# Mutating a minibinder against RelE from Bartonella schoenbuchensis

Target, RelE protein: MQTVIETMAYLTSAKEEGISSDELSDIISFIAANPSAGDLMQGTGGARKVRFPTKQKGKSGGYRIITFFSGQNTPVFLLDIYSKSSQGNLTKTERNELKKILTALLNEYRREI

Starting minibinder: EEEVTKLAEEYLDMVSDEEYEKIFEKLMEILGIDVDESEEELVKEFKEKLKENIKRNLKRGQFTPKIFKELAFLDAADFVYRIMKRKFRR

Co-folded model of the target and the binder:
């Protein structure tokens, strides 16, 4: 079970989407058991997009969770969440900004391959 | 609750206000953002928000100084970004 860390951005987005406490707990449990879940997002420096079902009416496409997991001895950071109905794919600009942030994180706080 | 709050404050104190300001300056450079606001007030506001996020994460799992510093960096990036830009969602 991997440690899962919720960022401020993720929590703010979750509140905006009306995600319940039970759903937040379900997401943490899933990601902790499946830290490499989802698809790598090209141009982001290693972020992944995880599709997660919703039980809420009116959100038929489920949620997209943006995660960052860089190795077995590291936590999985939850970076963002949104419903398919709220947002499509990240733009190239947004992917580049995320790449800059994650690259800086690794350079400053991680020196292992 | 009081024990969690005290521990969260201990984590916040691992990083000086000057170090928080340097993190903000680095993130502003990385993101190409120029913020014309008092860094002292920004750090104060950020630390209050960060404390609450630390408390939440302490309740859910193991939390270490290394994880804290990485979380602080990621939360600082979001904080700086939100000050200067809108987040587009539908």
């Amino acid at each position: 079970m991997q440690t899962v860390i919720e960022t401020m951005a993720y929590l703010t987005s979750a509140k905006e989407e009306g995600i319940s406490s039970d759903e937040l707990s379900d997401i943490i449990s899933f990601i902790a058991a499946n830290p490499s879940a989802g698809d790598l997002m090209q141009g982001t420096g290693g972020a992944r997009k995880v599709r997660f079902p919703t039980k809420q009416k009116g959100k038929s496409g489920g949620y997209r969770i943006i995660t960052f997991f860089s190795g077995q001895n590291t936590p999985v950071f939850l970076l963002d969440i949104y419903s398919k109905s709220s947002q499509g794919n990240l733009t190239k600009t947004e992917r580049n900004e995320l790449k800059k942030i994650l690259t800086a994180l690794l350079n400053e706080y991680r020196r292992e391959i | 609750e009081e024990e969690v709050t005290k521990l969260a404050e201990e984590y916040l104190d691992m990083v000086s206000d000057e170090e928080y300001e340097k993190i903000f300056e680095k993130l502003m450079e990385i993101l190409g953002i120029d913020v014309d606001e008092s860094e002292e007030e920004l750090v104060k506001e950020f630390k209050e928000k960060l404390k609450e996020n630390i408390k939440r994460n302490l309740k859910r799992g193991q939390f270490t100084p290394k994880i804290f510093k990485e979380l602080a960096f990621l939360d600082a990036a979001d904080f700086v970004y939100r000050i200067m830009k809108r987040k587009f969602r539908r």

All structures and effects on binding described here were predicted by computation, and none was measured.

## Trial 1: R56V, I67G, E70M, Y81K

R56V in the binder's helix 3, with I67G, E70M and Y81K in helix 4, came out ahead in the prediction, and this design became the baseline. M70 gave up a salt bridge to target R110 but still lay against F77, L105 and Y109, a hydrophobic patch that plausibly suits methionine better than glutamate. K81 formed a salt bridge with target E97, which the tyrosine had only grazed, and binder K66 gained a hydrogen bond to the backbone of target Y109. These gains may have outweighed the losses: V56 kept target L11 but lost a salt bridge to E6, and G67 surrendered most of its contact with I5 and P75.

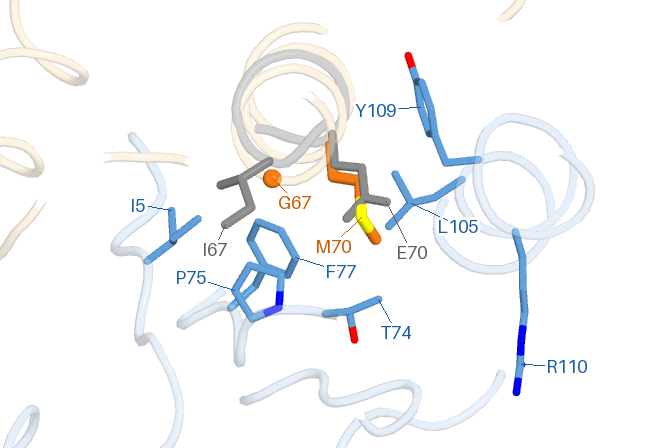
E70M and I67G near target I5, P75, F77, L105, Y109 and R110, with old side chains gray, new ones orange and target residues blue. Each close-up shows one of several predicted models, with close polar atoms joined by dashes; only those that persist from model to model count as bonds in the text.

## Trial 2: I30V, F46H, L71N, R82Y

Together, I30V, F46H, L71N and R82Y were computed to be strongly unfavorable and were discarded. L71, in helix 4, had rested on target I5 and T7, whereas the polar asparagine reached only I5, perhaps weakening a hydrophobic contact. V30 still met target K100, and binder positions 46 and 82 had offered little contact to lose.

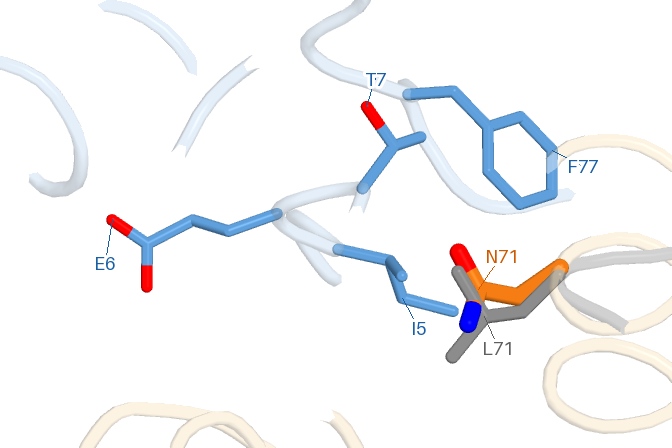
L71N beside target I5, E6, T7 and F77.

## Trial 3: L31V, N53L, N57K, D75E

The design carrying L31V, N53L, N57K and D75E came out behind the baseline in the prediction. In helix 3, leucine at 53 could not reproduce the asparagine's hydrogen bond to the backbone of target E6. In helix 2, the shorter V31 lost target I101 and scarcely reached E97. K57 and E75 preserved their hydrogen bonds to the target backbone, making the other two mutations likelier causes.

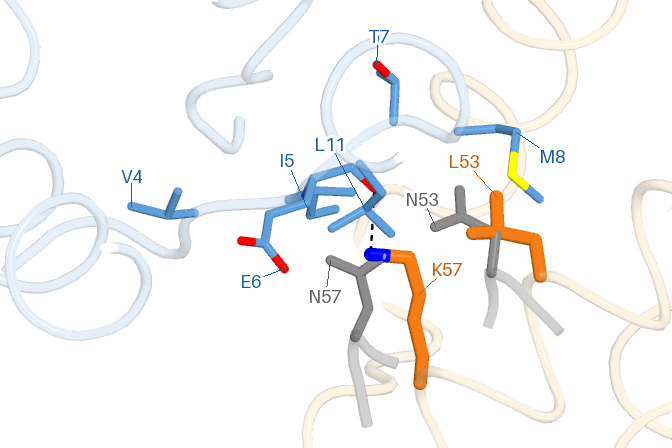
N53L and N57K along target residues V4 to M8 and L11.

## Trial 4: K26R, F63A, K69R, K81M

K26R, F63A, K69R and K81M were predicted to be damaging as a set. Alanine at loop position 63 removed a ring that had covered target I5, and M81 exchanged the E97 salt bridge for contact with I101. The arginines changed less: R26 still paired with target E108, though with less packing, and R69 still touched Y109.

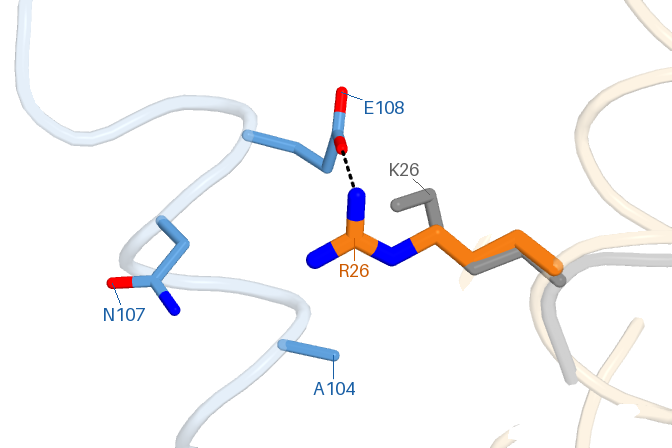
K26R near target A104, N107 and E108.

## Trial 5: K26N, L50Q, L71I, K81H

With K26N, L50Q, L71I and K81H, the design fell far behind in the prediction. Neither N26 in helix 2 nor H81 in helix 4 maintained the lysine's salt bridge, to target E108 and E97 respectively. Shorter, largely uncharged side chains probably served these acidic residues poorly. I71 kept target I5 and T7 and added F77, while position 50 remained marginal.

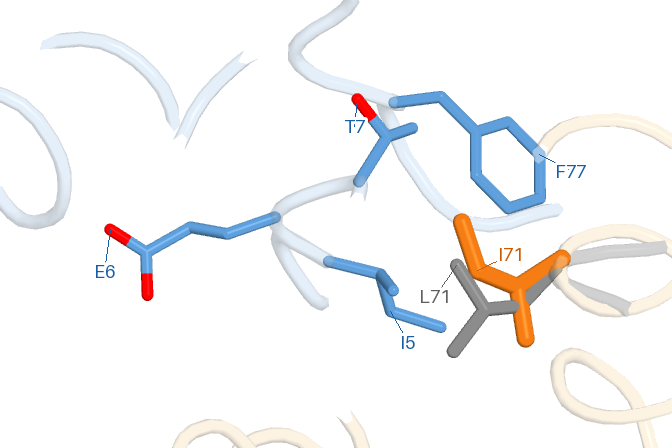
L71I beside target I5, E6, T7 and F77.

## Trial 6: R60M, K69H, D75S, K81Y

The combination of R60M, K69H, D75S and K81Y was computed to be highly unfavorable. In helix 4, the short S75 lost the hydrogen bond to the backbone of target M8, and Y81 lay against E97 without a charge to pair with it. M60 retained target I28 and H69 added a backbone hydrogen bond to Y109, but these evidently did not compensate.

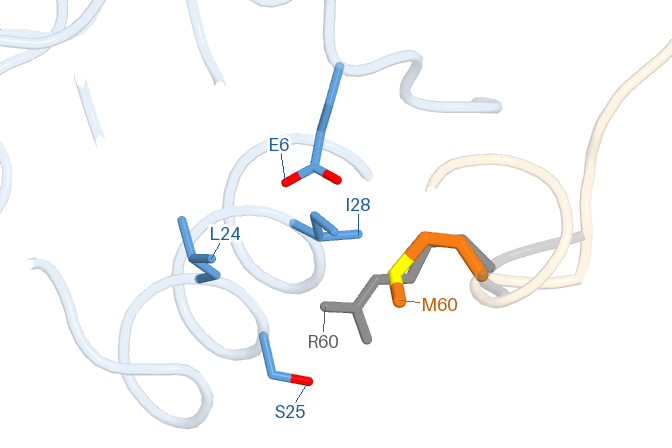
R60M near target E6, L24, S25 and I28.

## Trial 7: N57I, R60M, M70W, R82E

N57I, R60M, M70W and R82E were predicted to be severely damaging. The binder could not be placed reliably, so only the old contacts offer clues. Isoleucine lacks the amide with which binder N57 had bonded to the backbone of target E6, and tryptophan may have been too bulky for the site M70 occupied among target F77, L105 and Y109.

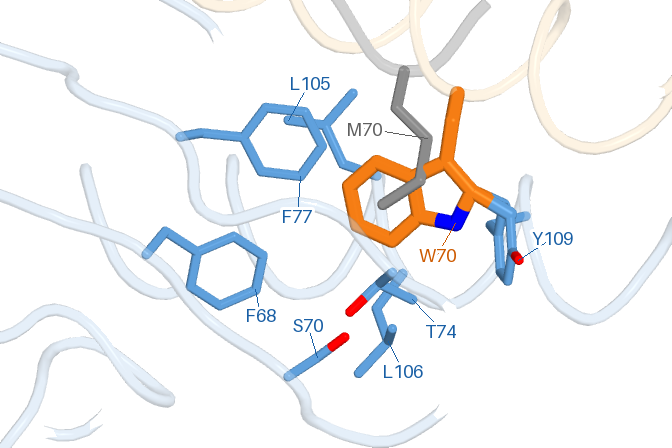
M70W near target F77, L105, L106 and Y109.

## Trial 8: I23V, K26F, L50Q, K66E

The prediction put I23V, K26F, L50Q and K66E behind the baseline. Reversing the charge at 66, in helix 4, removed both the packing against target Y109 and the hydrogen bond to its backbone, which glutamate cannot donate. F26 traded the salt bridge with target E108 for contact with A104. Binder positions 23 and 50 had been peripheral.

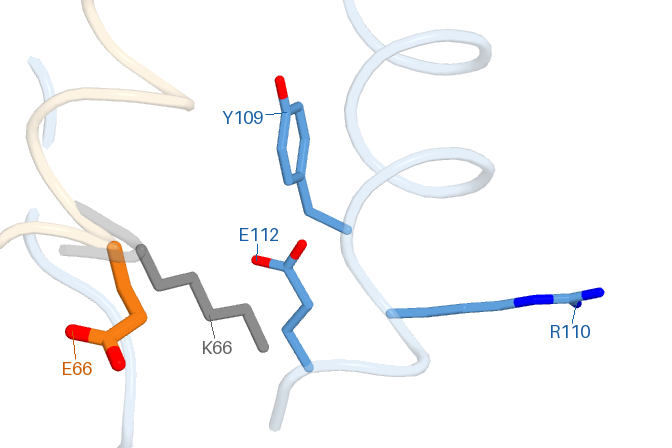
K66E near target Y109, R110 and E112.

## Trial 9: N53F, N57Y, G67V, M70Y

N53F, N57Y, G67V and M70Y came out far behind in the prediction. The new rings in helix 3 reached target L11, and Y57 bonded to the backbone of M8, but both hydrogen bonds to the E6 backbone disappeared. Binder V56, R60 and F63 also lost contacts, suggesting that the added bulk disturbed the fit. V67 touched target I5, and Y70 kept the methionine's partners while adding a hydrogen bond to the Y109 backbone.

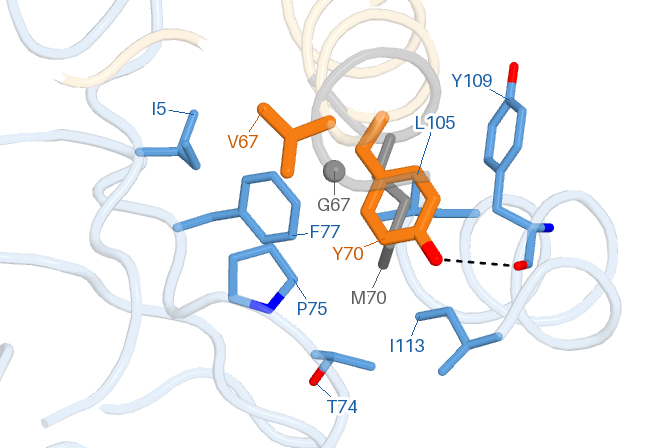
M70Y and G67V near target I5, P75, F77, L105 and Y109.

## Trial 10: V56P, F73Y, D75S, R82M

V56P, F73Y, D75S and R82M were together computed to be very unfavorable. Proline may have distorted helix 3, since P56 hardly met target L11 and binder N53 lost its bond to the E6 backbone. In helix 4, Y73 lost target Y109, S75 again failed to bond to the M8 backbone, and M82 made no lasting contact.

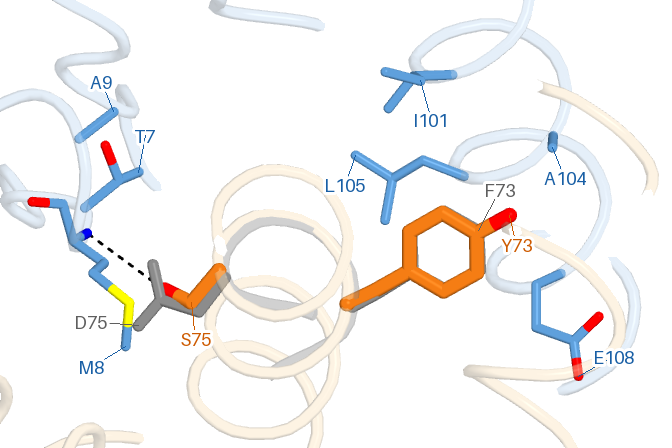
F73Y and D75S near target T7, M8, A9, I101, A104, L105 and E108.

## Trial 11: V15L, V56R, K69E, D75N

The set V15L, V56R, K69E and D75N was predicted to be advantageous and was carried forward as the new baseline. Restoring arginine at 56 recovered the salt bridge to target E6 while keeping L11, the most visible gain. N75 held the same hydrogen bond to the target M8 backbone as aspartate, E69 still touched Y109, and L15 sat in a loop without lasting target contact. Any benefit from those three was not apparent in the contacts.

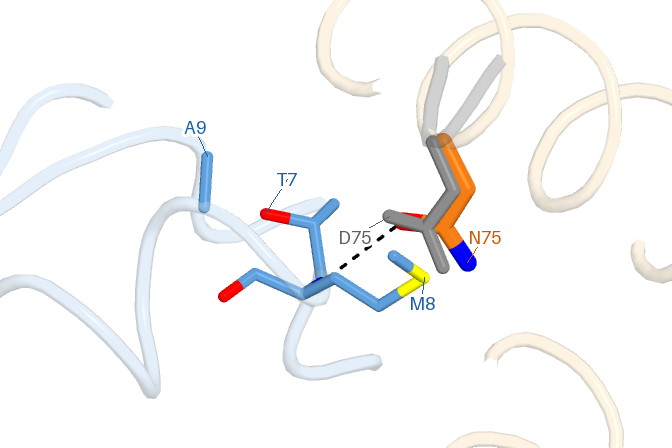
D75N beside target T7, M8 and A9.

## Trial 12: R56G, N57I, L74D, N75V

R56G, N57I, L74D and N75V fell far behind the new baseline in the prediction, and no dependable binding pose emerged. L74, in helix 4, had nestled among target T7, F77, L79 and L105, where burying a carboxylate would probably be costly. The other mutations removed the side chains that had held target E6 and the backbone of M8.

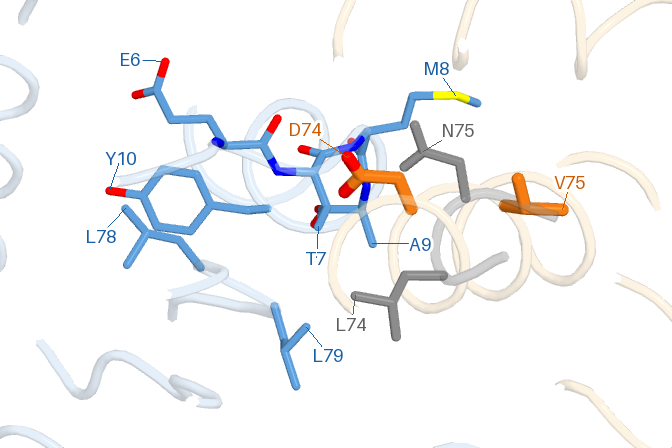
L74D and N75V laid onto the earlier design's pose, near target residues E6 to Y10, L78 and L79.

## Trial 13: R60W, E69A, L71I, L74F

R60W, E69A, L71I and L74F were predicted to be heavily damaging, and the binder's placement was again uncertain. Phenylalanine may have overfilled the L74 site, and tryptophan could not replace the salt bridge that binder R60 made with target E6 in this baseline. The roles of A69 and I71 could not be separated.

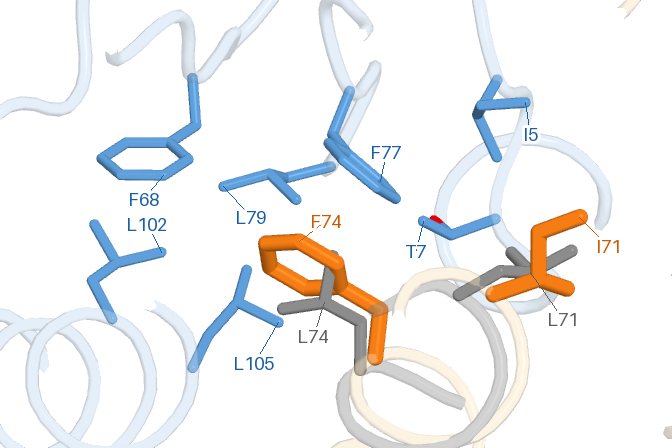
L74F and L71I near target I5, T7, F77, L79 and L105.

## Trial 14: D34K, E37D, R56K, N75D

D34K, E37D, R56K and N75D were computed to be unfavorable. Although still positive, K56 lost the salt bridge to target E6 and only brushed L11, suggesting that arginine's reach and shape mattered. D75 kept its hydrogen bond to the target M8 backbone, and loop positions 34 and 37 had no lasting contact before or after.

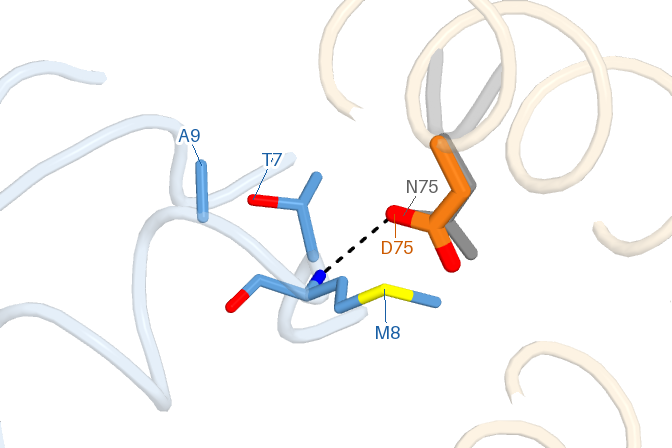
N75D beside target T7, M8 and A9.

## Trial 15: K66L, L71F, F73T, D78N

The helix 4 mutations K66L, L71F, F73T and D78N came out far behind in the prediction. L66 touched target Y109 but could not bond to its backbone, and F71 lost T7. The small T73 kept L105 and hydrogen-bonded to Y109, yet no longer packed against A104 or Y109, probably leaving that surface poorly covered. N78 still met target A9.

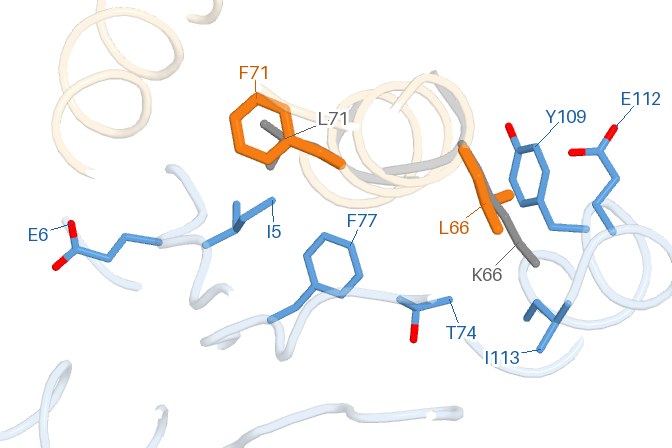
K66L and L71F near target I5, E6, F77, Y109 and E112.

## Trial 16: I30Y, G67I, F73V, K81Y

Jointly, I30Y, G67I, F73V and K81Y were predicted to be very damaging. V73 lost target A104, and Y81 replaced the E97 salt bridge with a hydrogen bond and contact with L98. Y30 shifted from target K100 to I101. I67 regained I5 and P75, but this extra packing did not rescue the design.

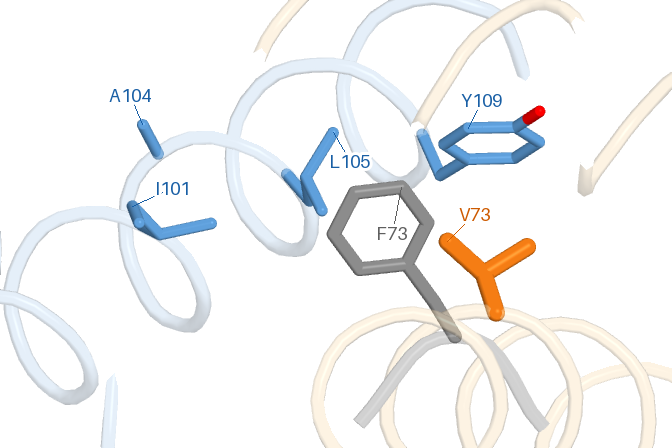
F73V near target I101, A104, L105 and Y109.

## Trial 17: K49A, F63Y, N75Q, D78S

K49A, F63Y, N75Q and D78S were computed to be strongly unfavorable. Glutamine at 75 lost the hydrogen bond to the target M8 backbone, perhaps because its amide sat farther out. The shortened A49 and S78 withdrew from target M8 and A9, respectively, while Y63 still covered I5.

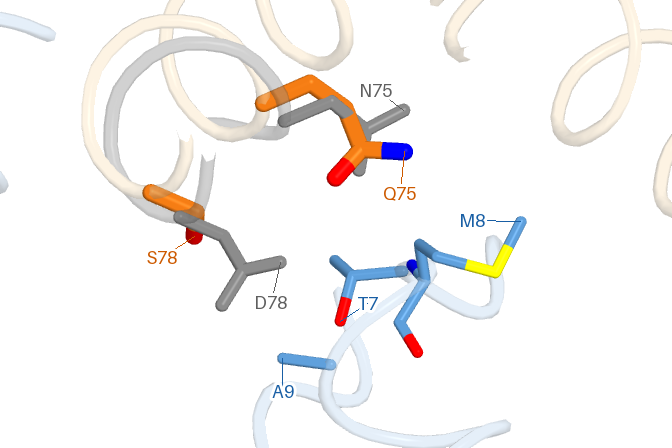
N75Q and D78S beside target T7, M8 and A9.

## What the predictions favor

The best design came from trial 11. It differed from the start by V15L, I67G, K69E, E70M, D75N and Y81K, and came out ahead of it with a confidently modelled interface.

Final sequence: EEEVTKLAEEYLDMLSDEEYEKIFEKLMEILGIDVDESEEELVKEFKEKLKENIKRNLKRGQFTPKGFEMLAFLNAADFVKRIMKRKFRR

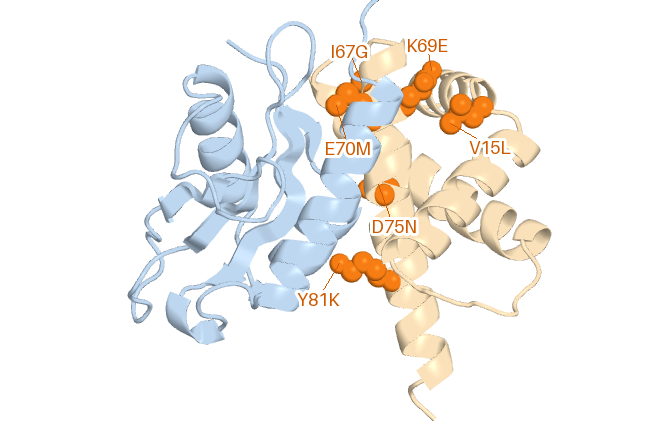
The final complex, with the target pale blue, the binder pale orange and side chains that differ from the start as orange spheres.

Because mutations were always made in groups, preferences at single positions remain inferences. The predictions favored a hydrophobic face on binder helix 4, with flexible M70, leucines at 71 and 74, and F73 covering target I5, T7, F77, L79, A104, L105 and Y109. Binder L31 and F63 extended this cover over target I101 and I5.

Around that face, they favored side chains able to hydrogen-bond to the target backbone: binder N53 and N57 to E6, N75 to M8, and K66 to Y109. Acidic target residues were best met by long, positive side chains, with R56 and R60 at E6, K26 at E108 and K81 at E97.

The predictions argued against aromatic rings at binder positions 70, 71 and 74, polar residues at 71 or 74, and small residues at 73. They also disfavored nonpolar replacements for the backbone-bonding side chains, serine or glutamine at 75, and the loss of positive charge opposite the target's glutamates.